The target is a carboxymuconolactone decarboxylase-like domain-containing protein from Staphylococcus: MKNLINNFPEIANTFFSMTNNIQKCSAYSEKQNELILIGIFASHGYERGLKTHVIRALNLGADKDEIYSSIVLGLPVVGIVNINSSLDIAKEIITENEKL

The starting binder was a nanobody (VHH): QVQLQESGGGLVQSGGSLRLSCAASRNVDGIFAMGWYRQAPGNQRELVASIRGKSTTYYVDSVKGRFTISRDIAENTVYLQMNSLNPEDTAVYYCKGRGLDDDKFVDYWGKGTQVTVSS

In silico complex, binder last:
Amino acid sequence: MKNLINNFPEIANTFFSMTNNIQKCSAYSEKQNELILIGIFASHGYERGLKTHVIRALNLGADKDEIYSSIVLGLPVVGIVNINSSLDIAKEIITENEKL
Amino acid sequence: QVQLQESGGGLVQSGGSLRLSCAASRNVDGIFAMGWYRQAPGNQRELVASIRGKSTTYYVDSVKGRFTISRDIAENTVYLQMNSLNPEDTAVYYCKGRGLDDDKFVDYWGKGTQVTVSS
């Protein structure tokens, strides 16, 4: 998003407004939305987005078992490569979250 | 560059209360922990209280029961309620945040706010 924000700020703002409105209109809690998004990003192998949503889930009170479950649920659909990589990424974020 | 900005410091009599606030200079999406350090003249900066996630808190023993840390996650703001202040609490109080920015783990520091507790 950094290059989009810098070069096309109006498009970036519209994208952020759309994503915010989707979450506001969701039937799920904020935490549940983030856990669902973790699964989507993990299955696609989108590492930057995965990191962002893992941090948001942790701030909303998700534990490591919830985050790992969200990632693993994609395994039968997308195979082991993206899932294994995504588990490693989530572990790194969870470990750093325990530091101050 | 992102900066944390403290407010709420000042002069207060012993036994009094202050509430410190700390907010990011702009919205920072990746902060997962925030806290307060303090530094008295001639001393090293020491951790006073921290909060990670929604409600996982730590307090140094000398402030337990008197200080309360809380945060507003949406606003990237952390608060320190300081009750029953004594002259030993006199220090510059620094806000710290820890997060992820552009795939790097980063620490954010405020510039500090003076708290002075008179006898």
């Amino acid at each position: 998003m950094k290059n989009l924000i810098n070069n096309f700020p109006e498009i970036a703002n519209t994208f952020f407004s759309m994503t915010n409105n989707i979450q506001k209109c969701s039937a799920y809690s904020e935490k549940q939305n983030e856990l669902i998004l973790i699964g989507i990003f993990a299955s696609h192998g989108y590492e930057r987005g995965l990191k962002t949503h893992v941090i948001r889930a942790l701030n909303l009170g998700a534990d490591k078992d919830e985050i790992y479950s969200s990632i693993v649920l994609g395994l039968p659909v997308v195979g082991i490569v993206n899932i294994n990589s995504s588990l490693d990424i989530a572990k790194e974020i969870i470990t750093e979250n325990e530091k101050l | 560059q992102v900066q944390l900005q403290e407010s709420g410091g000042g002069l207060v009599q012993s036994g009094g209360s202050l509430r410190l606030s700390c907010a990011a200079s702009r919205n920072v999406d990746g902060i997962f922990a925030m806290g307060w350090y303090r530094q008295a003249p001639g001393n090293q900066r020491e951790l006073v209280a921290s909060i990670r996630g929604k409600s996982t808190t730590y307090y140094v023993d000398s402030v337990k029961g008197r200080f309360t840390i809380s945060r507003d996650i949406a606003e990237n703001t952390v608060y320190l309620q300081m009750n029953s202040l004594n002259p030993e609490d006199t220090a510059v109080y620094y806000c710290k945040g820890r997060g992820l920015d552009d795939d790097k783990f980063v620490d954010y520091w405020g510039k500090g706010t003076q708290v002075t507790v008179s006898s």

The site was mostly helical, taking in the target's K2, a stretch from E47 to D63, and the C-terminal run from E92 to L100. The nanobody began with CDR1 near the target's I55 and N59, CDR2 near E98, and CDR3 reaching charged residues such as R48, K51 and E96. Numbering is sequential along each chain rather than by an antibody scheme, and both chains have an L100.

All structures and outcomes here were computed by a prediction model, and none was measured in an assay. Each mutant was made from, and compared with, the current lead, meaning the best design up to that point.

## Mutant 1: A33->P

With A33->P in CDR1, predicted binding was weaker. The alanine had only grazed the target's K99 and L100, and the mutant could not be docked with confidence. Proline restricts the backbone, but so faint an original contact does little to explain the loss.

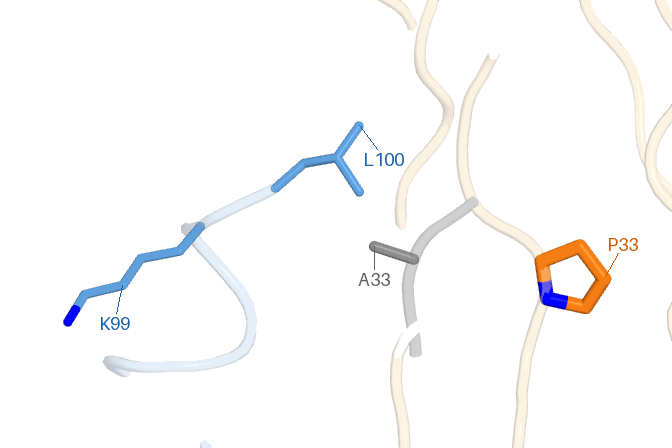
A33->P near the target's K99 and L100, with the mutant laid onto the earlier pose, the old side chain gray, the new one orange and target residues blue. Throughout, dashed lines are the polar contacts of just the one model drawn; the text goes by what most predictions agree on, which may be fewer bonds.

## Mutant 2: M34->I, G53->P, R98->E

Together, M34->I in CDR1, G53->P in CDR2 and R98->E in CDR3 ranked lower. No reliable pose emerged. The binder's M34 and G53 had made only marginal contact, whereas its R98 had formed a salt bridge with the target's E96. Reversing that charge could have caused repulsion, though the other edits may have contributed.

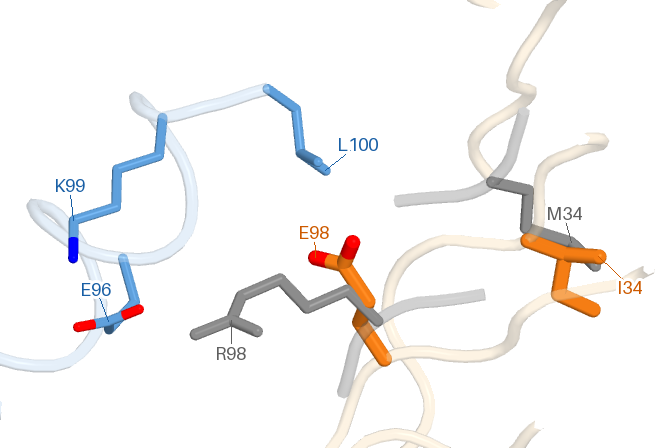
R98->E and M34->I with the target's E96, K99 and L100.

## Mutant 3: L100->M

The CDR3 edit L100->M left predicted binding about the same. Methionine kept leucine's packing against the target's K51 and I55 and also reached I93, while the binder's D102 lost its salt bridge to K2. Either long, nonpolar side chain seemed to fit this patch.

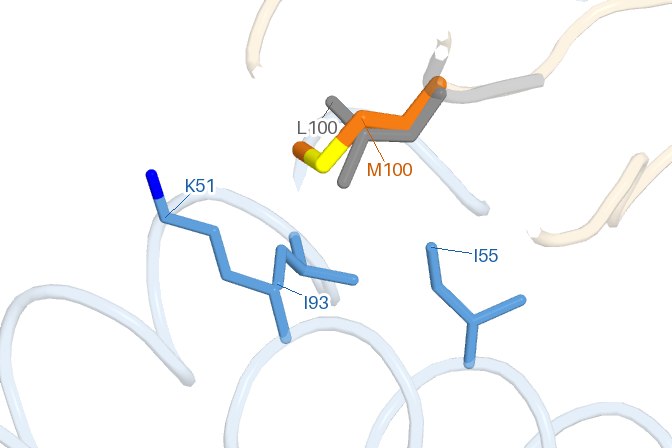
L100->M beside the target's K51, I55 and I93.

## Mutant 4: F32->L, R52->Y, D103->W

Combining F32->L, R52->Y and D103->W, one in each CDR, hardly moved the ranking. Leucine kept the target's I55 but exchanged E96 and N97 for L58. Tyrosine left E98, which arginine had touched, to pack on N97 and hydrogen-bond to the I94 backbone. Tryptophan gave up aspartate's salt bridges to R48 and K51 for packing and a backbone hydrogen bond. Gains and losses may have cancelled.

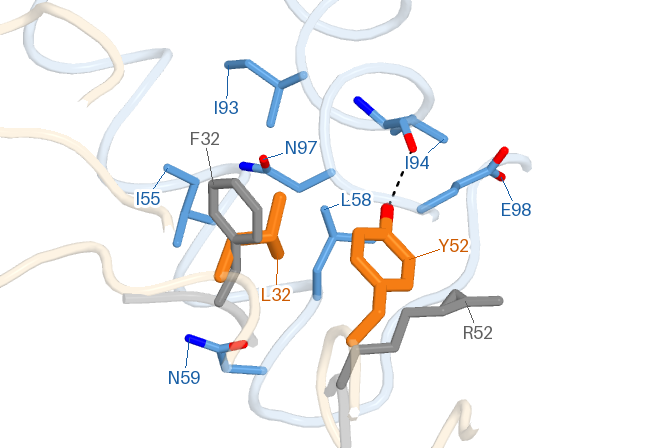
F32->L and R52->Y among the target's I55, L58, I94, N97 and E98.

## Mutant 5: F32->L, R52->Y, F105->T

When F32->L and R52->Y came with F105->T in CDR3, the predicted effect was neutral. Leucine again lay against the target's I55 and L58, and tyrosine again bonded to the I94 backbone. Threonine gave up the ring's packing on E92, I93 and E96, and the binder's R98 lost its salt bridge. The ring at 105 appeared dispensable in this combination.

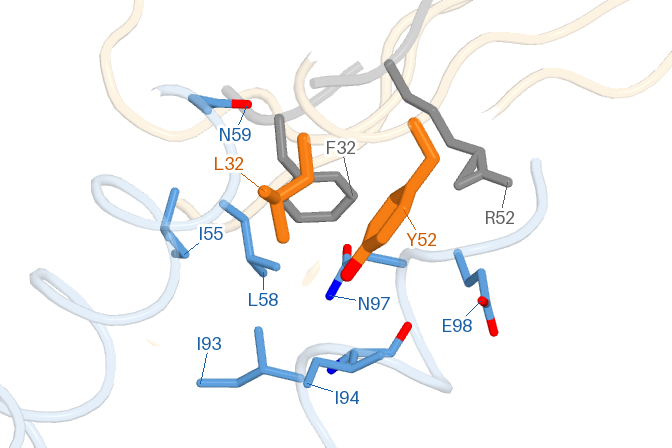
F32->L and R52->Y with the target's I55, L58, I94, N97 and E98.

## Mutant 6: A33->P, R52->T, R98->K

The set A33->P, R52->T and R98->K gave stronger predicted binding and became the current lead. Proline now packed on the target's N97 and L100, and the binder's framework Y37 also met that leucine. Threonine left E98 and only brushed N97. Lysine preserved the salt bridge to E96 and added hydrogen bonds to the backbone of E96 and K99.

Since A33->P alone had ranked lower, its effect apparently depended on its neighbors. Shorter side chains at 52 and 98 may have let the target's tail settle closer, but no single edit can take the credit.

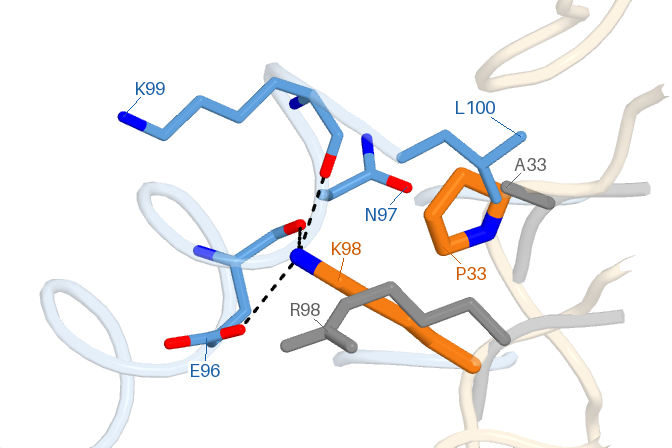
R98->K and A33->P against the target's E96, N97, K99 and L100.

## Mutant 7: G53->Y

After G53->Y in CDR2, the nanobody was far less likely to bind, by the model. Glycine had sat in light contact with the target's L58, N59 and N97, and the mutant had no dependable pose. There was probably no room for a ring where these two target segments met.

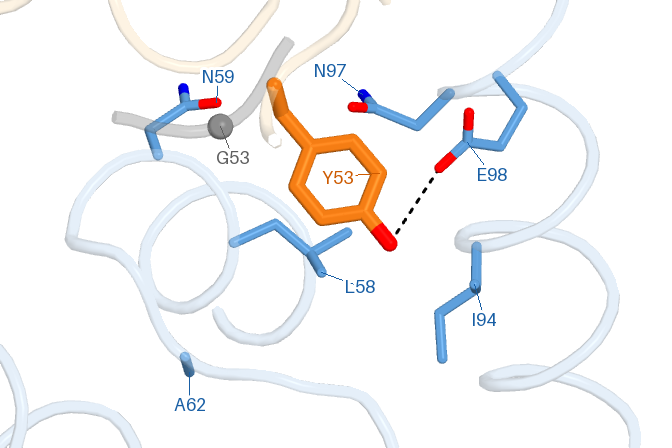
G53->Y near the target's L58, N59 and N97.

## Mutant 8: K54->N

Next along CDR2, K54->N ranked far higher and took over as the current lead. Lysine had simply rested on the target's G61. Asparagine kept that contact, packed on L58, and hydrogen-bonded to N97 and the A62 backbone, while its own backbone paired with that of L58. The binder's T52 and G53 also engaged N97. A short amide, able to donate and accept hydrogen bonds, seemed well suited to linking the two target segments.

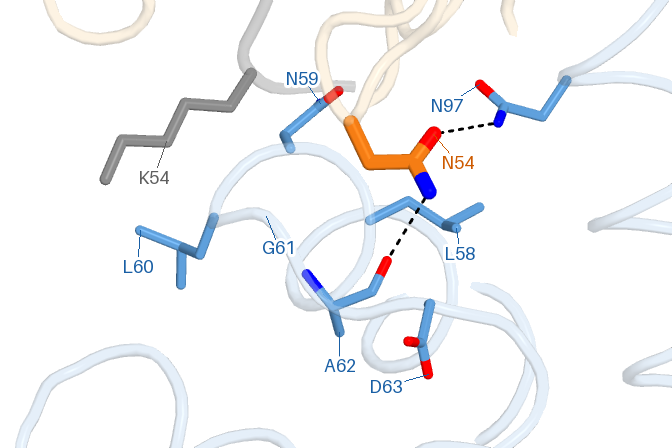
K54->N with the target's L58, G61, A62 and N97.

## Mutant 9: F32->Q

The predicted effect of F32->Q in CDR1 was strongly negative. Phenylalanine had lain across the target's I55, I93, E96 and N97, and with glutamine the model found no convincing pose. A flexible, polar side chain was presumably a poor cover for the two isoleucines.

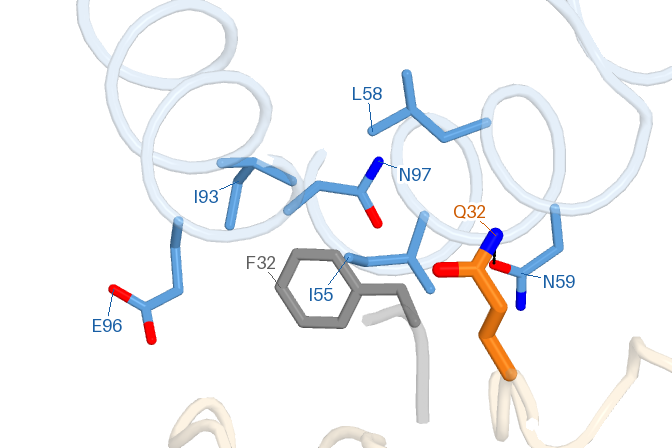
F32->Q facing the target's I55, I93, E96 and N97.

## Mutant 10: D29->W

Making D29->W in CDR1 changed predicted binding little. Aspartate's salt bridge to the target's R56 disappeared, and tryptophan merely skimmed I55, R56 and N59. That charge pair therefore seemed to contribute little.

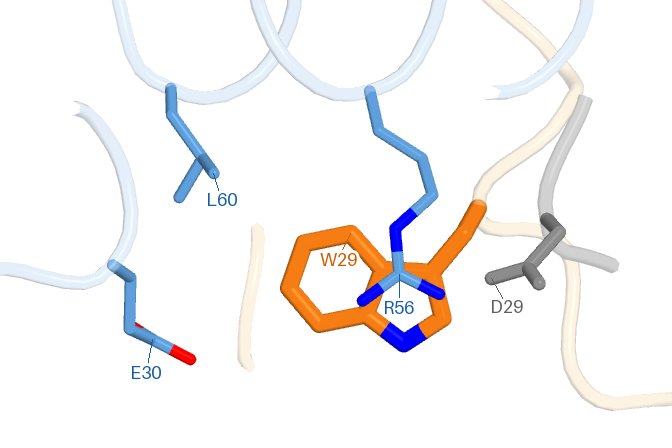
D29->W with the target's E30, R56 and L60.

## Mutant 11: G53->D, D103->L

Pairing G53->D with D103->L made predicted binding much weaker. The binder's G53 had hydrogen-bonded through its backbone to the target's N97, and its D103 had formed a salt bridge with K51. The mutant could not be placed reliably. Crowding at 53 seemed the likelier cause, since mutant 4 had tolerated losing D103, but the edits were not separated.

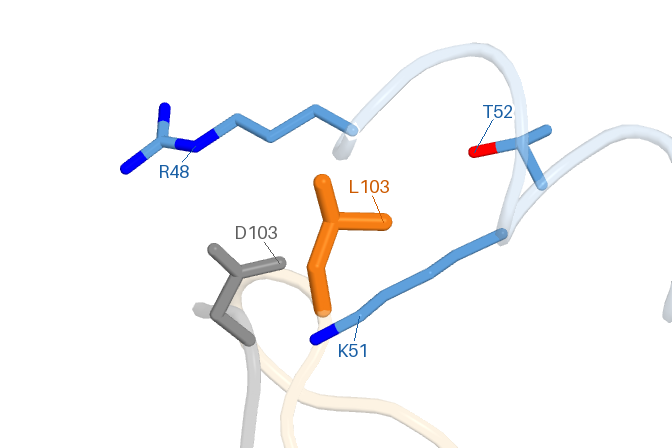
D103->L beside the target's R48, K51 and T52.

## Mutant 12: G30->I, F105->V

With G30->I in CDR1 and F105->V in CDR3, the design ranked higher and became the current lead. Isoleucine packed on the target's I55 and R56, where glycine had hardly reached I55. Valine retained only E96 from the ring's contacts. The binder's D102 regained its salt bridge to K2 and D103 added a backbone hydrogen bond to K51, while D29 lost R56. Extra nonpolar cover on I55 may have helped, though neither edit was tried alone.

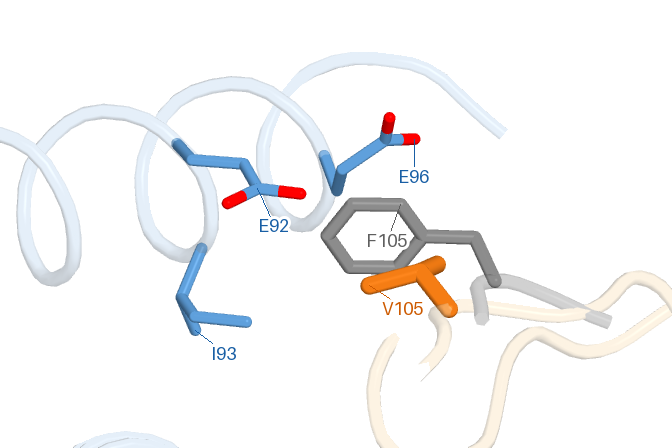
F105->V next to the target's E92, I93 and E96.

## Mutant 13: I31->V, G53->A

For I31->V in CDR1 plus G53->A in CDR2, the predicted effect was negative. Valine made no lasting contact, where isoleucine's backbone had bonded to the target's N59. Alanine kept the bond to N97 and packed on L58 and N59, but the binder's N54 lost G61 and A62. Even a methyl group may have nudged CDR2 aside, although the valine could also account for the decline.

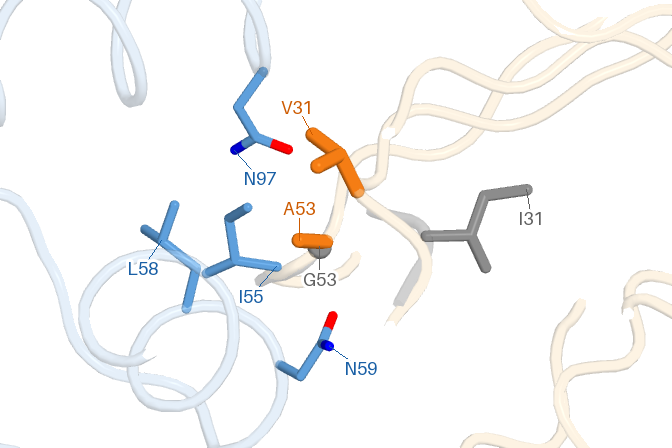
G53->A and I31->V with the target's I55, L58, N59 and N97.

## Mutant 14: I31->V

On its own, I31->V ranked lower. The backbone hydrogen bond to the target's N59 survived, and the binder's R71 gained a bond to N59 while its D103 lost the salt bridge to K51. The local contacts did not explain the result; isoleucine may have supported the shape of CDR1. Mutant 13 therefore could not be blamed on alanine alone.

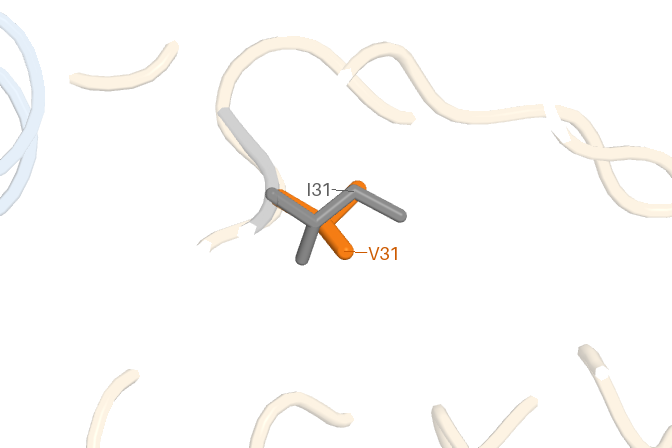
I31->V, with no target residue close enough to be drawn.

## Mutant 15: F32->L, D102->L, D103->A

The combination of F32->L, D102->L and D103->A was less likely to bind, by the model. At 32, leucine lost the target's I55, I93 and E96 and only grazed N59 and N97. The CDR3 edits removed the salt bridges to K2 and K51, although alanine kept the R48 packing and the backbone bond to K51. F32->L had been tolerated in earlier combinations, where it still reached I55, so the background or the lost charges may have mattered.

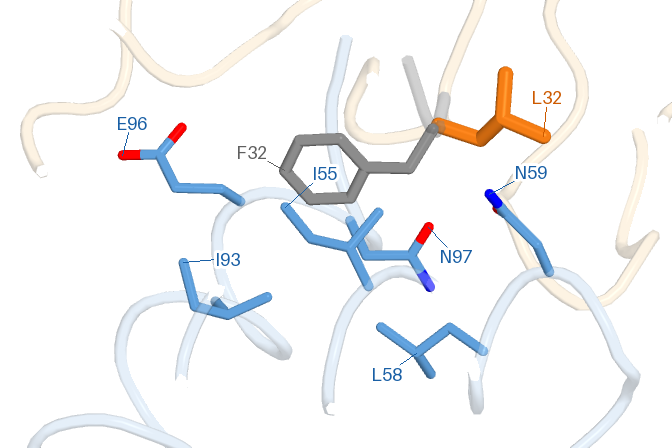
F32->L near the target's I55, N59, I93, E96 and N97.

## Mutant 16: F32->Y, K96->D

Introducing F32->Y with K96->D, at the base of CDR3, sent the ranking sharply lower. No trustworthy pose remained. The binder's K96 had packed on the target's L100 and bonded to its backbone, which a short, acidic side chain would be unlikely to reproduce. Tyrosine's hydroxyl might also have disturbed the phenylalanine's site on I55 and I93, and either edit could have been responsible.

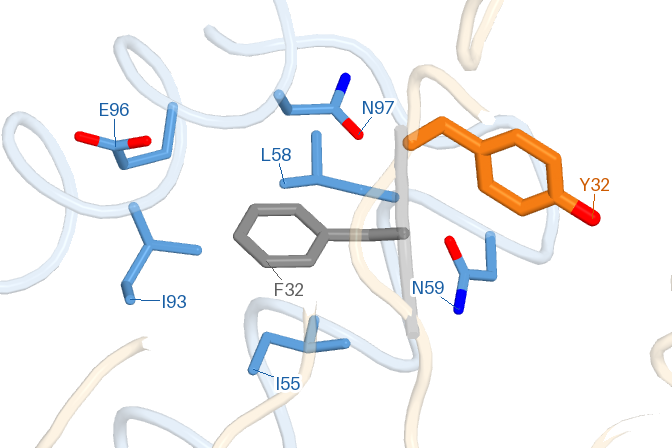
F32->Y with the target's I55, I93, E96 and N97.

## Mutant 17: F32->M, S50->L, G53->L

Predicted binding was far weaker with F32->M and the CDR2 edits S50->L and G53->L. The model could not settle on a pose. These edits removed the ring on the target's I55 and I93, enlarged a small residue lying against its L100, and added bulk beside N97. The last fitted the pattern at 53, though its share was unknown.

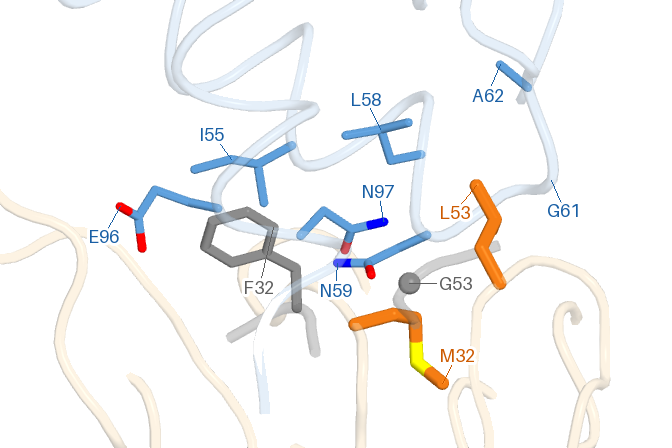
F32->M and G53->L among the target's I55, L58, N59 and N97.

## Mutant 18: L100->V

Shortening the binder's CDR3 leucine with L100->V had a negative predicted effect. Valine still packed on the target's I55 but no longer on K51. Since methionine had kept both contacts and held its rank, reach seemed to matter here.

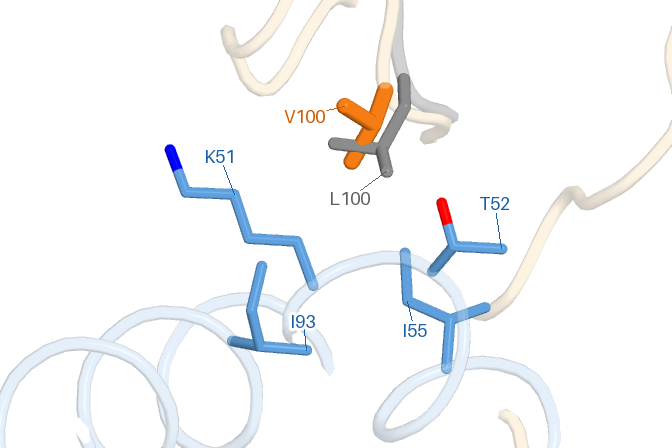
L100->V beside the target's K51, T52, I55 and I93.

## Mutant 19: N54->K

Restoring lysine with N54->K ranked lower. It packed only on the target's L60, and the hydrogen bonds to L58, A62 and N97 were gone. The binder's T52 and G53 also let go of N97. This reversal supported the inference that asparagine organized the CDR2 contacts.

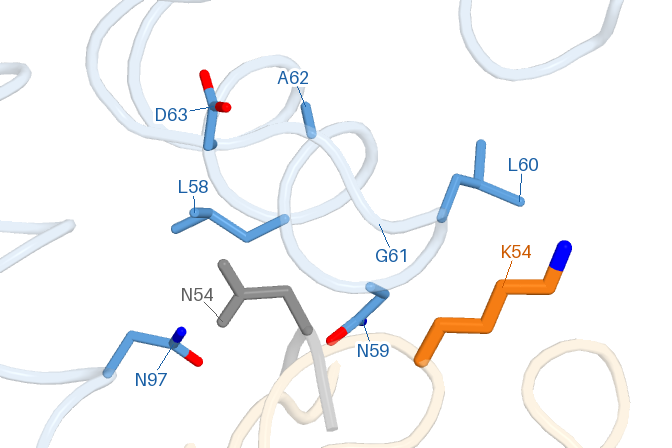
N54->K with the target's L58, L60, G61, A62 and N97.

## The final design

The overall best was mutant 12, which carried G30->I, A33->P, R52->T, K54->N, R98->K and F105->V. It ranked far higher than the start and had a confidently predicted interface.

Its sequence was: QVQLQESGGGLVQSGGSLRLSCAASRNVDIIFPMGWYRQAPGNQRELVASITGNSTTYYVDSVKGRFTISRDIAENTVYLQMNSLNPEDTAVYYCKGKGLDDDKVVDYWGKGTQVTVSS

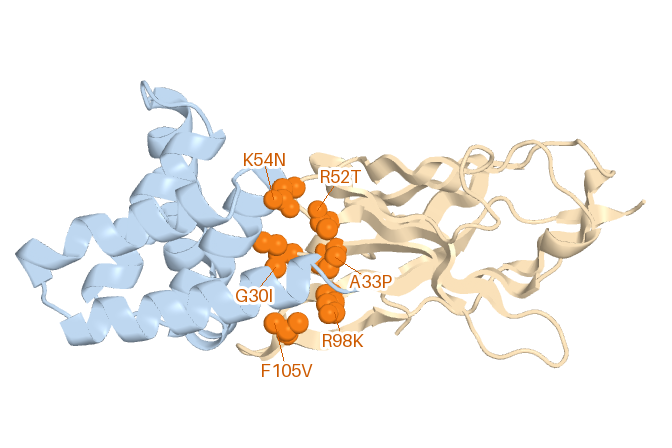
The whole final complex, with the target pale blue, the binder pale orange and side chains that differ from the start as orange spheres.

## What this target wants

The predictions favored a close fit of CDR2 between the target's L58 to A62 segment and N97. Asparagine at binder position 54 had the clearest support, tested in both directions. Beside it they favored glycine at 53, as every mutant that replaced it ranked lower, although only tyrosine was tried alone.

Around the target's I55 and I93, they favored nonpolar side chains: phenylalanine at binder position 32, leucine or methionine at 100, and possibly isoleucine at 30. Isoleucine was also preferred to valine at 31.

The target's tail, from E96 to L100, was met by lysines at binder positions 96 and 98, with Y37 and S50 alongside. P33, T52 and K98 were favored as a set. The binder's D102 and D103 paired with the target's K2 and K51, but individual salt bridges could be lost at little predicted cost, and positions 29 and 105 appeared tolerant.

The predictions argued against bulk at binder position 53, lysine at 54, glutamine at 32, valine at 31 or 100, and proline at 33 without its accompanying edits. Less certainly, because they were tried only in combinations, acidic residues at 96 or 98 were also disfavored.